# Mutating a helical minibinder against a Methanocella glutaredoxin-like protein

The binder covers a surface made of a cysteine-bearing turn, a helix with exposed methionine, valine and arginine side chains, and neighbouring loops. This surface belongs to the target, a YruB-family glutaredoxin-like protein from Methanocella.

Target sequence: MKKVKIYSQPTCPDCNNVKAYLDRKGVPYEDINVQEDKKAMEEMVRRYGIRVTPVIIIGDRVMVGFNAPKLNKLLSAED

Starting binder, 71 residues: EEEEEENLEEYREFLREIDESITPDGEMSEEAMERFAERLRREAGGEVSLASARSFVYLLYRMLRRRRRRQ

Backbone model:
């Protein structure tokens, strides 16, 4: 079973849209607020080379920004 | 590991660029904000909206502005 993790911030519209989408789909996820967690911010940058939110981690796959068709494909990938 | 350190160095350089755009009285122009936001959106491949990129630049600006006030 794949775990979903989202690096986000409260004032980020795309971040809020991704979370609302996953909520509607009933997909559990871990929300990591990079505004409050400096270590998480640096981890996001260090591990993925990304300097903007949202960064969505699904298993070993990474999606930057919100693209619902792409997100659906990543969620339905084999476990 | 070497790629991870390069990622952090690029991030620190980006922070320095933002810091250099902050005026002595602690302001950042709307033009600079939009320029950095567009750059981040472009680097992310366009899947991030400009509003979300701008929100992230603002977060970094506030962090750097707080550092300046302590100095």
């Amino acid at each position: 079973m794949k775990k979903v993790k989202i690096y986000s911030q409260p004032t980020c519209p795309d971040c809020n849209n991704v979370k609302a989408y996953l909520d509607r789909k009933g997909v559990p996820y871990e929300d990591i607020n990079v505004q409050e967690d400096k270590k998480a911010m640096e981890e996001m940058v260090r591990r993925y080379g990304i300097r903007v939110t949202p960064v969505i981690i699904i298993g070993d796959r990474v999606m930057v920004g919100f693209n619902a068709p792409k997100l659906n494909k990543l969620l339905s990938a084999e476990d | 590991e070497e790629e991870e350190e390069e990622n952090l160095e690029e991030y620190r350089e980006f922070l320095r660029e933002i810091d250099e755009s902050i005026t002595p009285d602690g302001e950042m122009s709307e033009e600079a904000m939009e320029r950095f936001a567009e750059r981040l959106r472009r680097e992310a491949g366009g899947e991030v909206s400009l509003a979300s990129a701008r929100s992230f630049v603002y977060l970094l600006y506030r962090m750097l502005r707080r550092r300046r006030r302590r100095q």

All structures and mutation effects here come from computational prediction, not measurement. Each step mutates the reference, meaning the best binder so far, and is compared with it.

## Step 1: N7->D and R12->E

In the binder's first helix, N7 hydrogen-bonds to the backbone of target R46 and rests against R46 and G49. Binder R12 has no lasting target contact.

The pair ranks lower and is dropped. D7 keeps only target G49, while binder L8 and F14 lose their contacts. The missing hydrogen bond is a plausible cause, but R12->E may contribute.

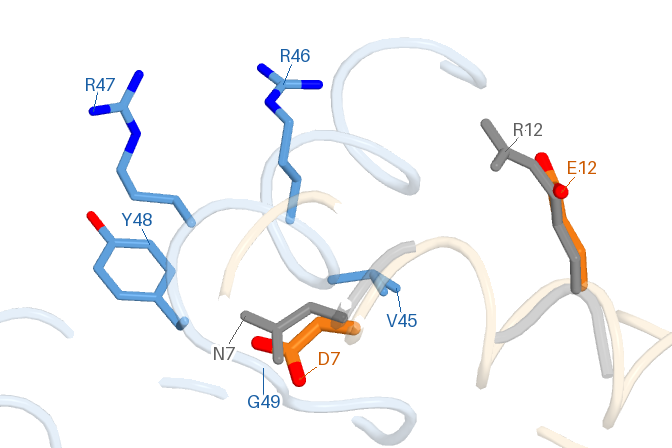
N7->D and R12->E with target R46 and G49; old side chains are gray, new ones orange and target residues blue. In every panel, a dashed line is a polar contact in that particular model; the discussion ignores those that don't recur across predictions.

## Step 2: L8->M and L60->S

Binder L8 lies against target R46, while L60, in the third helix, only grazes target M41.

This design is predicted to bind better and becomes the reference. M8 still meets target R46, and S60 has no steady partner. Elsewhere, the binder gains packing against target M41, P13 and C12 and loses a few other contacts. A small change in seating may explain the gain, which cannot be assigned to either mutation alone.

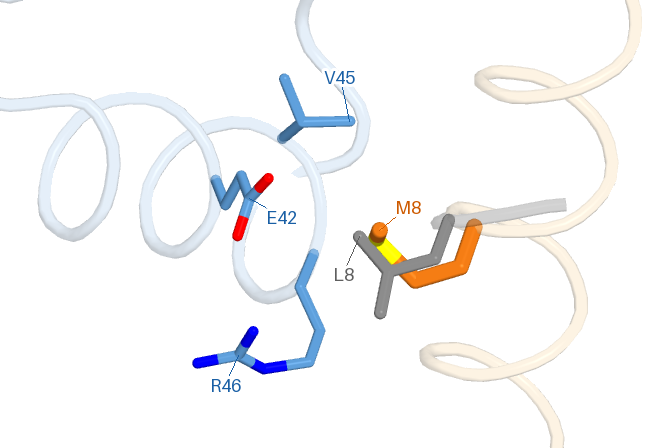
L8->M beside target E42, V45 and R46.

## Step 3: E4->S and R41->W

Binder E4 leans on target R46 from the first helix; R41, in the second, makes no consistent contact.

The ranking hardly moves, and neither mutation is kept. S4 still touches target R46, and W41 finds no partner, so its large ring probably adds little to the interface.

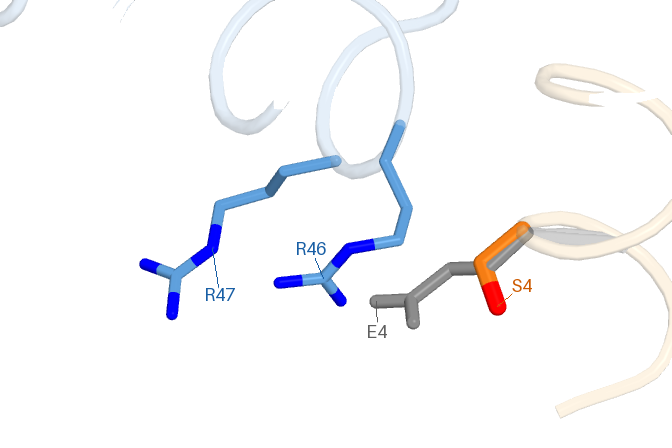
E4->S near target R46 and R47.

## Step 4: E4->S

The serine now comes alone, again replacing the glutamate that lies against target R46.

Predicted binding is about the same, so E4 stays. S4 preserves the packing, which suggests that a short side chain suffices here and that the previous pair hides no large opposing effects.

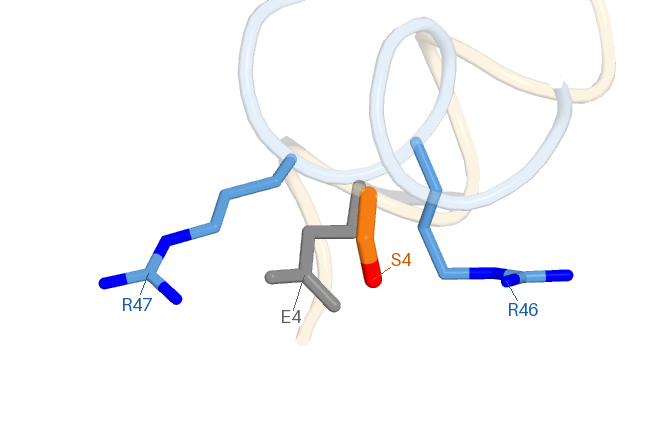
E4->S alone, with target R46 and R47.

## Step 5: E47->K

Binder E47, in the loop between the second and third helices, only brushes target D14, V64 through N67, and K70.

The lysine ranks higher and is carried forward. K47 settles against target V64, a contact that binder V48 gives up. Its long aliphatic stem may suit the valine, although its charge lies near the similarly positive target K70, so the contacts explain the gain only partly.

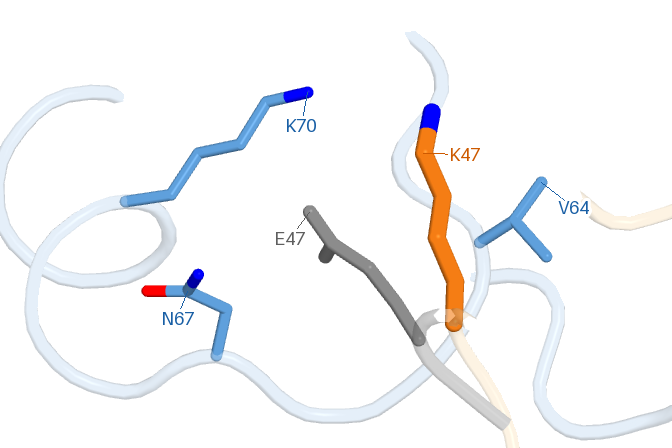
E47->K with target V64, N67 and K70.

## Step 6: Y11->N

Binder Y11, in the first helix, covers target M41 and V45.

The mutant ranks level with the reference, which keeps Y11. N11 reaches only target V45, and the salt bridge from binder E10 to target R51 disappears. New packing of M8 on target V45 and F56 on target V52 may compensate.

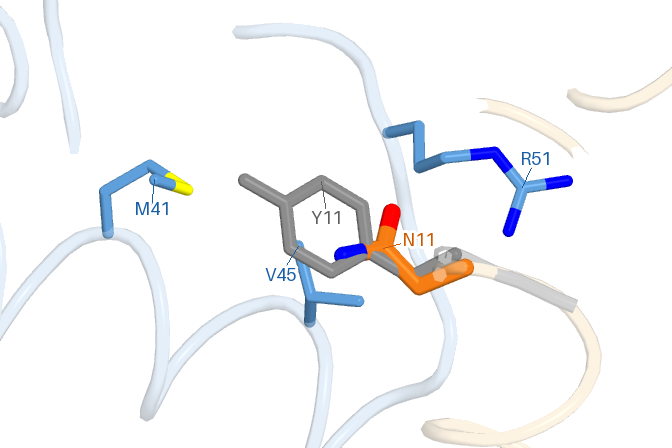
Y11->N beside target M41, V45 and R51.

## Step 7: F14->W and S55->D

Binder F14, in the first helix, rests on target R51. S55, in the third, hydrogen-bonds to the side chain and backbone of target T11 and touches C12.

Together they are predicted to bind worse, and both are discarded. W14 retains target R51, while D55 bonds to target T11 and the backbone of C12. Burying a carboxylate in place of a hydroxyl could be costly, as could the larger ring; this step cannot separate them.

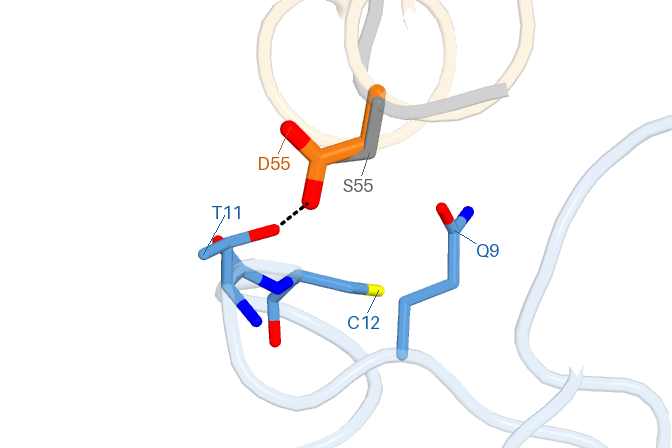
S55->D next to target Q9, T11 and C12.

## Step 8: F56->N

From the third helix, binder F56 nestles among target M41, M44 and R51.

Asparagine ranks lower, so F56 remains. N56 forms hydrogen bonds with target Q9, T53 and the backbones of R51 and T53, and touches V52, but leaves both methionines. The polar bonds apparently do not repay the lost hydrophobic packing.

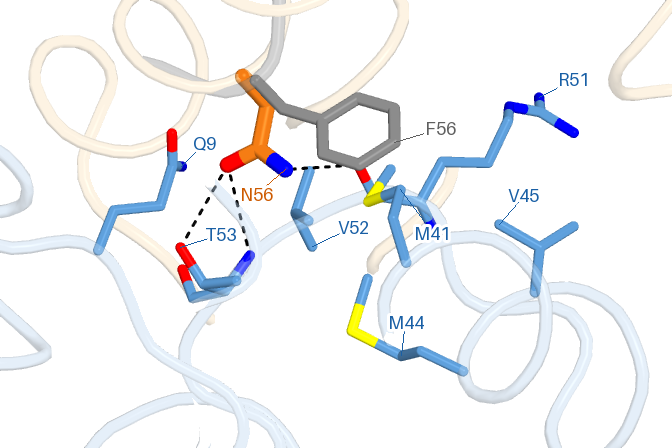
F56->N among target Q9, M41, M44, R51 and T53.

## Step 9: L40->F

Binder L40, in the second helix, lies along target R51.

Predicted binding worsens, and the leucine is retained. Despite its size, F40 only skims target R51 and V52. The rigid ring probably fits against the arginine's stem less well than leucine does.

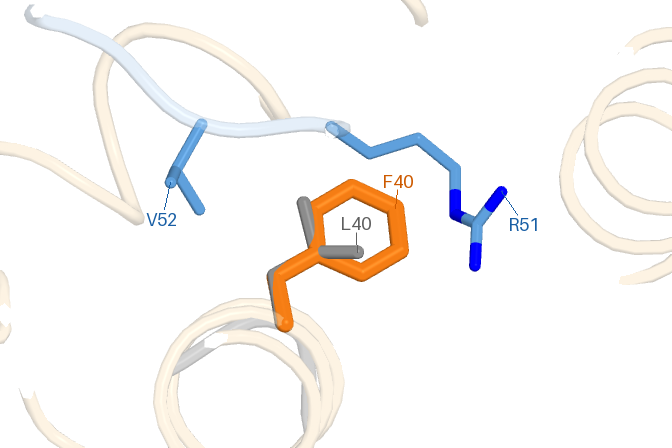
L40->F near target R51 and V52.

## Step 10: Y11->R and L40->R

Arginines replace binder Y11, which touches target M41 and V45, and L40, which touches target R51.

The design ranks far lower and is set aside. R11 keeps the tyrosine's partners, but R40 puts a positive charge against target R51, which loses its salt bridge to binder E43 and its packing with F14. Repulsion is a likely cause, though neither arginine is tested alone.

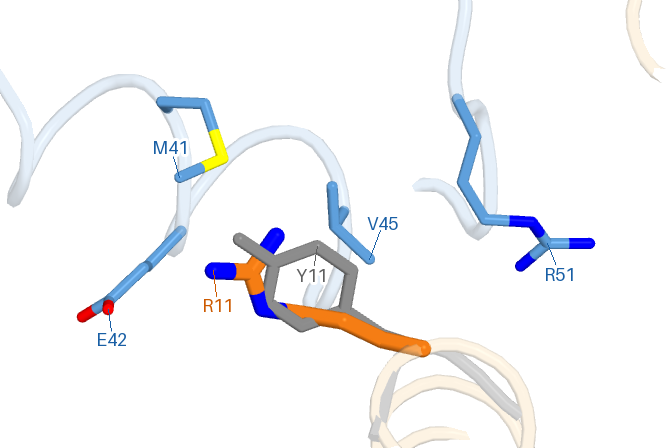
Y11->R with target M41, E42, V45 and R51.

## Step 11: F56->W

Tryptophan takes the place of binder F56 between target M41, M44 and R51.

It is predicted to bind worse and is not kept. W56 holds those partners, adds target V45, V52 and T53, and bonds to the R51 backbone. However, binder A44 loses target V52, and L59 loses target V34. The larger ring may push its neighbours off the surface.

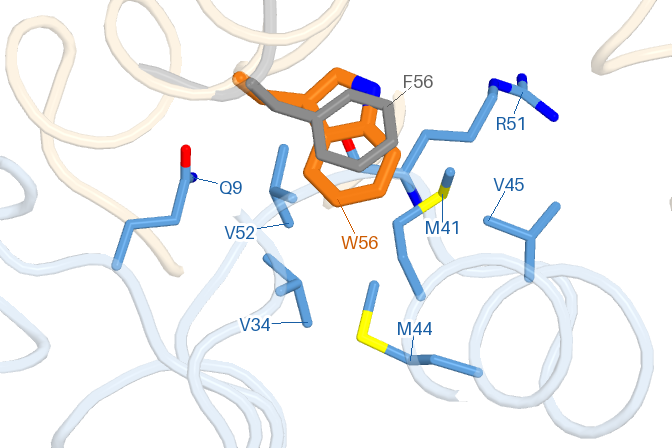
F56->W among target V34, M41, M44, R51 and V52.

## Step 12: E1->G

E1, at the binder's N-terminus, has no stable contact with the target.

Glycine ranks higher and joins the reference. G1 has no steady partner either, so the contacts do not explain this result.

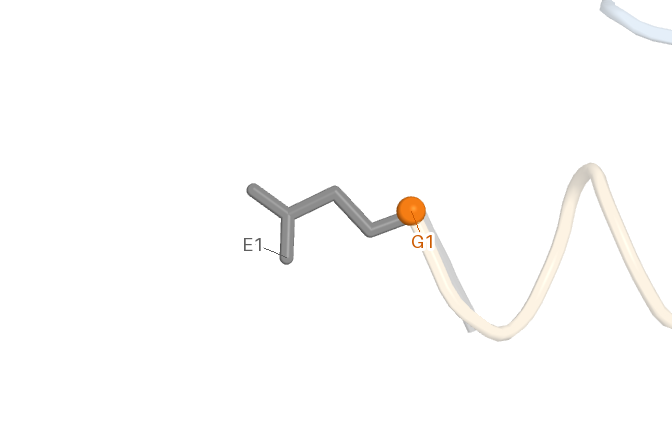
E1->G, with no target residue close enough to draw.

## Step 13: E4->P

In the current reference, binder E4 both touches target R46 and forms a salt bridge with it.

Proline makes no appreciable difference to the ranking, and E4 stays. P4 keeps the packing without the bridge. Proline is often tolerated near the start of a helix, which may apply here.

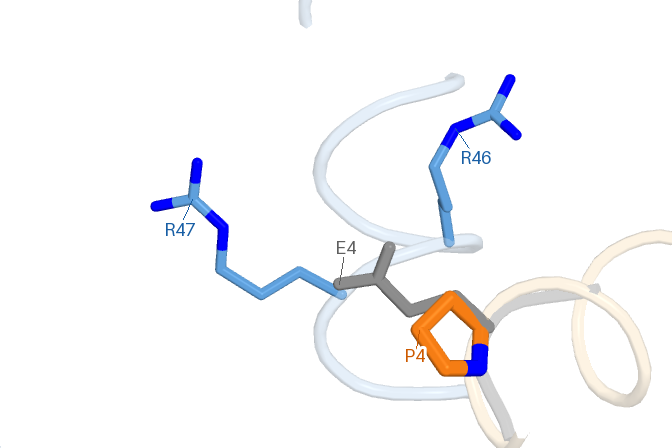
E4->P beside target R46 and R47.

## Step 14: S52->F

Binder S52, early in the third helix, sits against target D14 and hydrogen-bonds to its side chain and backbone.

The mutant is predicted to bind far worse and is dropped. It cannot be placed reliably on the target, so its contacts are unknown. Presumably the ring both removes the hydrogen bonds and crowds a close approach.

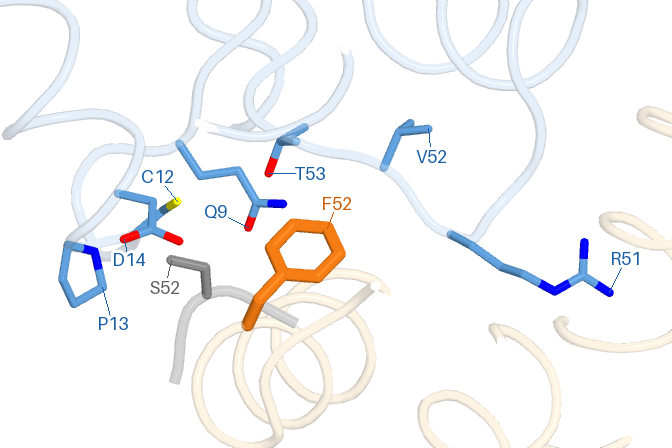
S52->F with target C12, P13, D14 and V52.

## Step 15: E4->K

This mutation reverses the charge of binder E4, the salt-bridge partner of target R46.

The ranking is essentially unchanged, as is the reference. K4 lies against target R46 and R47 despite the like charges. Together with serine and proline, this suggests that the bridge contributes little, perhaps because it is exposed to water.

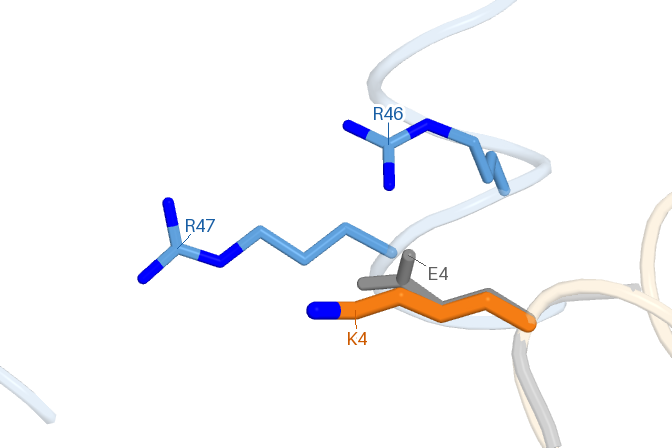
E4->K next to target R46 and R47.

## Step 16: L59->M

Binder L59, in the third helix, contacts target V34 and Q35.

Methionine is predicted to bind about equally well and is not adopted. M59 keeps both partners and adds target Q9. Binder F56 trades target M44 for V52, and M63 loses target M41, so gains and losses may cancel.

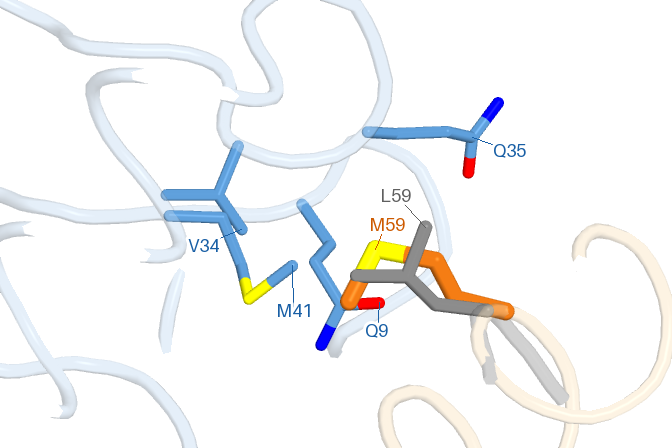
L59->M near target Q9, V34, Q35 and M41.

## Step 17: Y11->N

This mutation recurs on the reference that now carries G1, where Y11 still covers target M41 and V45.

Once more the two designs rank alike, and Y11 stays. N11 keeps target V45, which binder M8 again reaches too. The aromatic ring seems dispensable in both backgrounds.

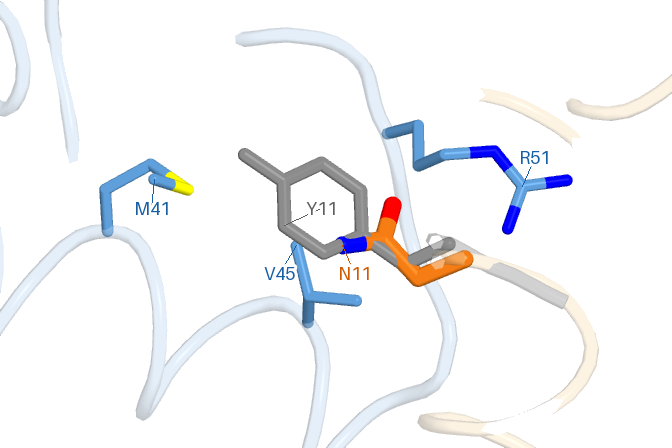
Y11->N with target M41, V45 and R51.

## Step 18: F56->E

Glutamate replaces the ring of binder F56 that rests on target M41, M44 and R51.

Predicted binding falls sharply, and the reference stands. E56 bonds to target Q9 and touches M41 and V52, while binder L40 and A44 lose their packing and E4 its salt bridge. A charge in this largely nonpolar site is probably costlier than neutral asparagine, even with target R51 nearby.

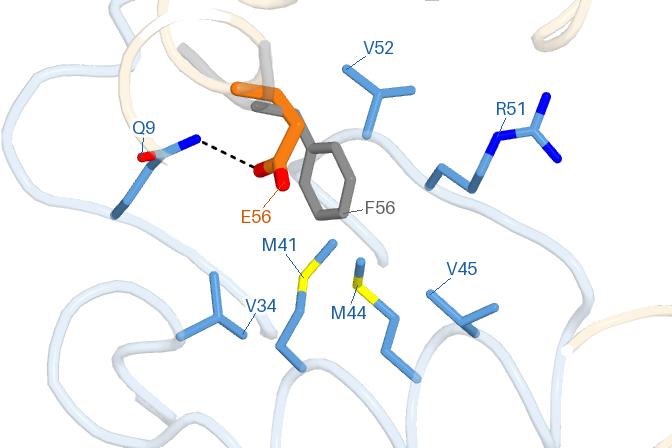
F56->E among target Q9, M41, M44, R51 and V52.

## Step 19: S52->Y and M63->F

Binder S52 hydrogen-bonds to target D14, and M63, farther along the third helix, touches target M41.

The pair ranks far lower and is discarded, with no trustworthy bound arrangement to inspect. The resemblance to S52->F points to bulk at binder position 52, leaving the effect of M63->F unknown.

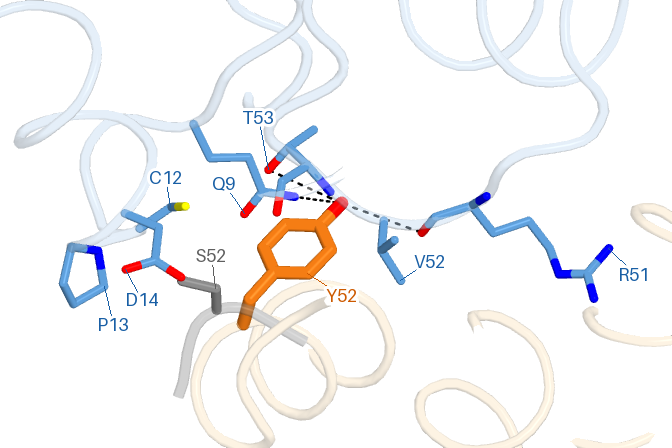
S52->Y with target C12, P13, D14 and V52.

## The resulting design

The best design carries L8->M, L60->S, E47->K and E1->G. It ranks far higher than the start, and its interface is predicted with confidence.

Final sequence: GEEEEENMEEYREFLREIDESITPDGEMSEEAMERFAERLRREAGGKVSLASARSFVYLSYRMLRRRRRRQ

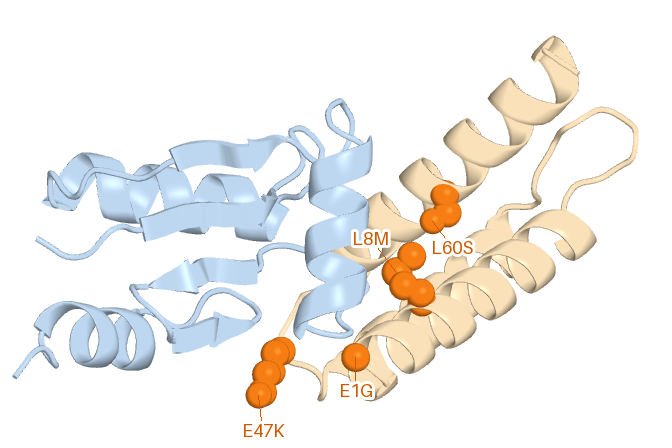
The whole final complex, with the target pale blue, the binder pale orange and side chains that differ from the start as orange spheres.

## What this target wants from a binder

The predictions favor an interface anchored by the binder's third helix. Position 52 does best with a small hydrogen-bonding serine against target D14; both designs with an aromatic residue there rank far lower. Position 56 favors phenylalanine against target M41, M44 and R51, over larger, polar or charged replacements, even when these add contacts. Serine at binder position 55 appears suited to target T11, though the evidence comes from a double mutation.

Around target R51, the favored arrangement is binder L40 and F14 for packing and E43 for a salt bridge. At binder position 47, lysine against target V64 is preferred to glutamate. M8 and S60 are favored as a pair, and G1 for no evident structural reason. Binder position 4 accepts varied side chains, 11 accepts tyrosine or asparagine, and 59 leucine or methionine.

The predictions argue against bulk at binder position 52, a negative charge at 56, enlarging the side chains at 40 or 56, and probably a positive charge beside target R51.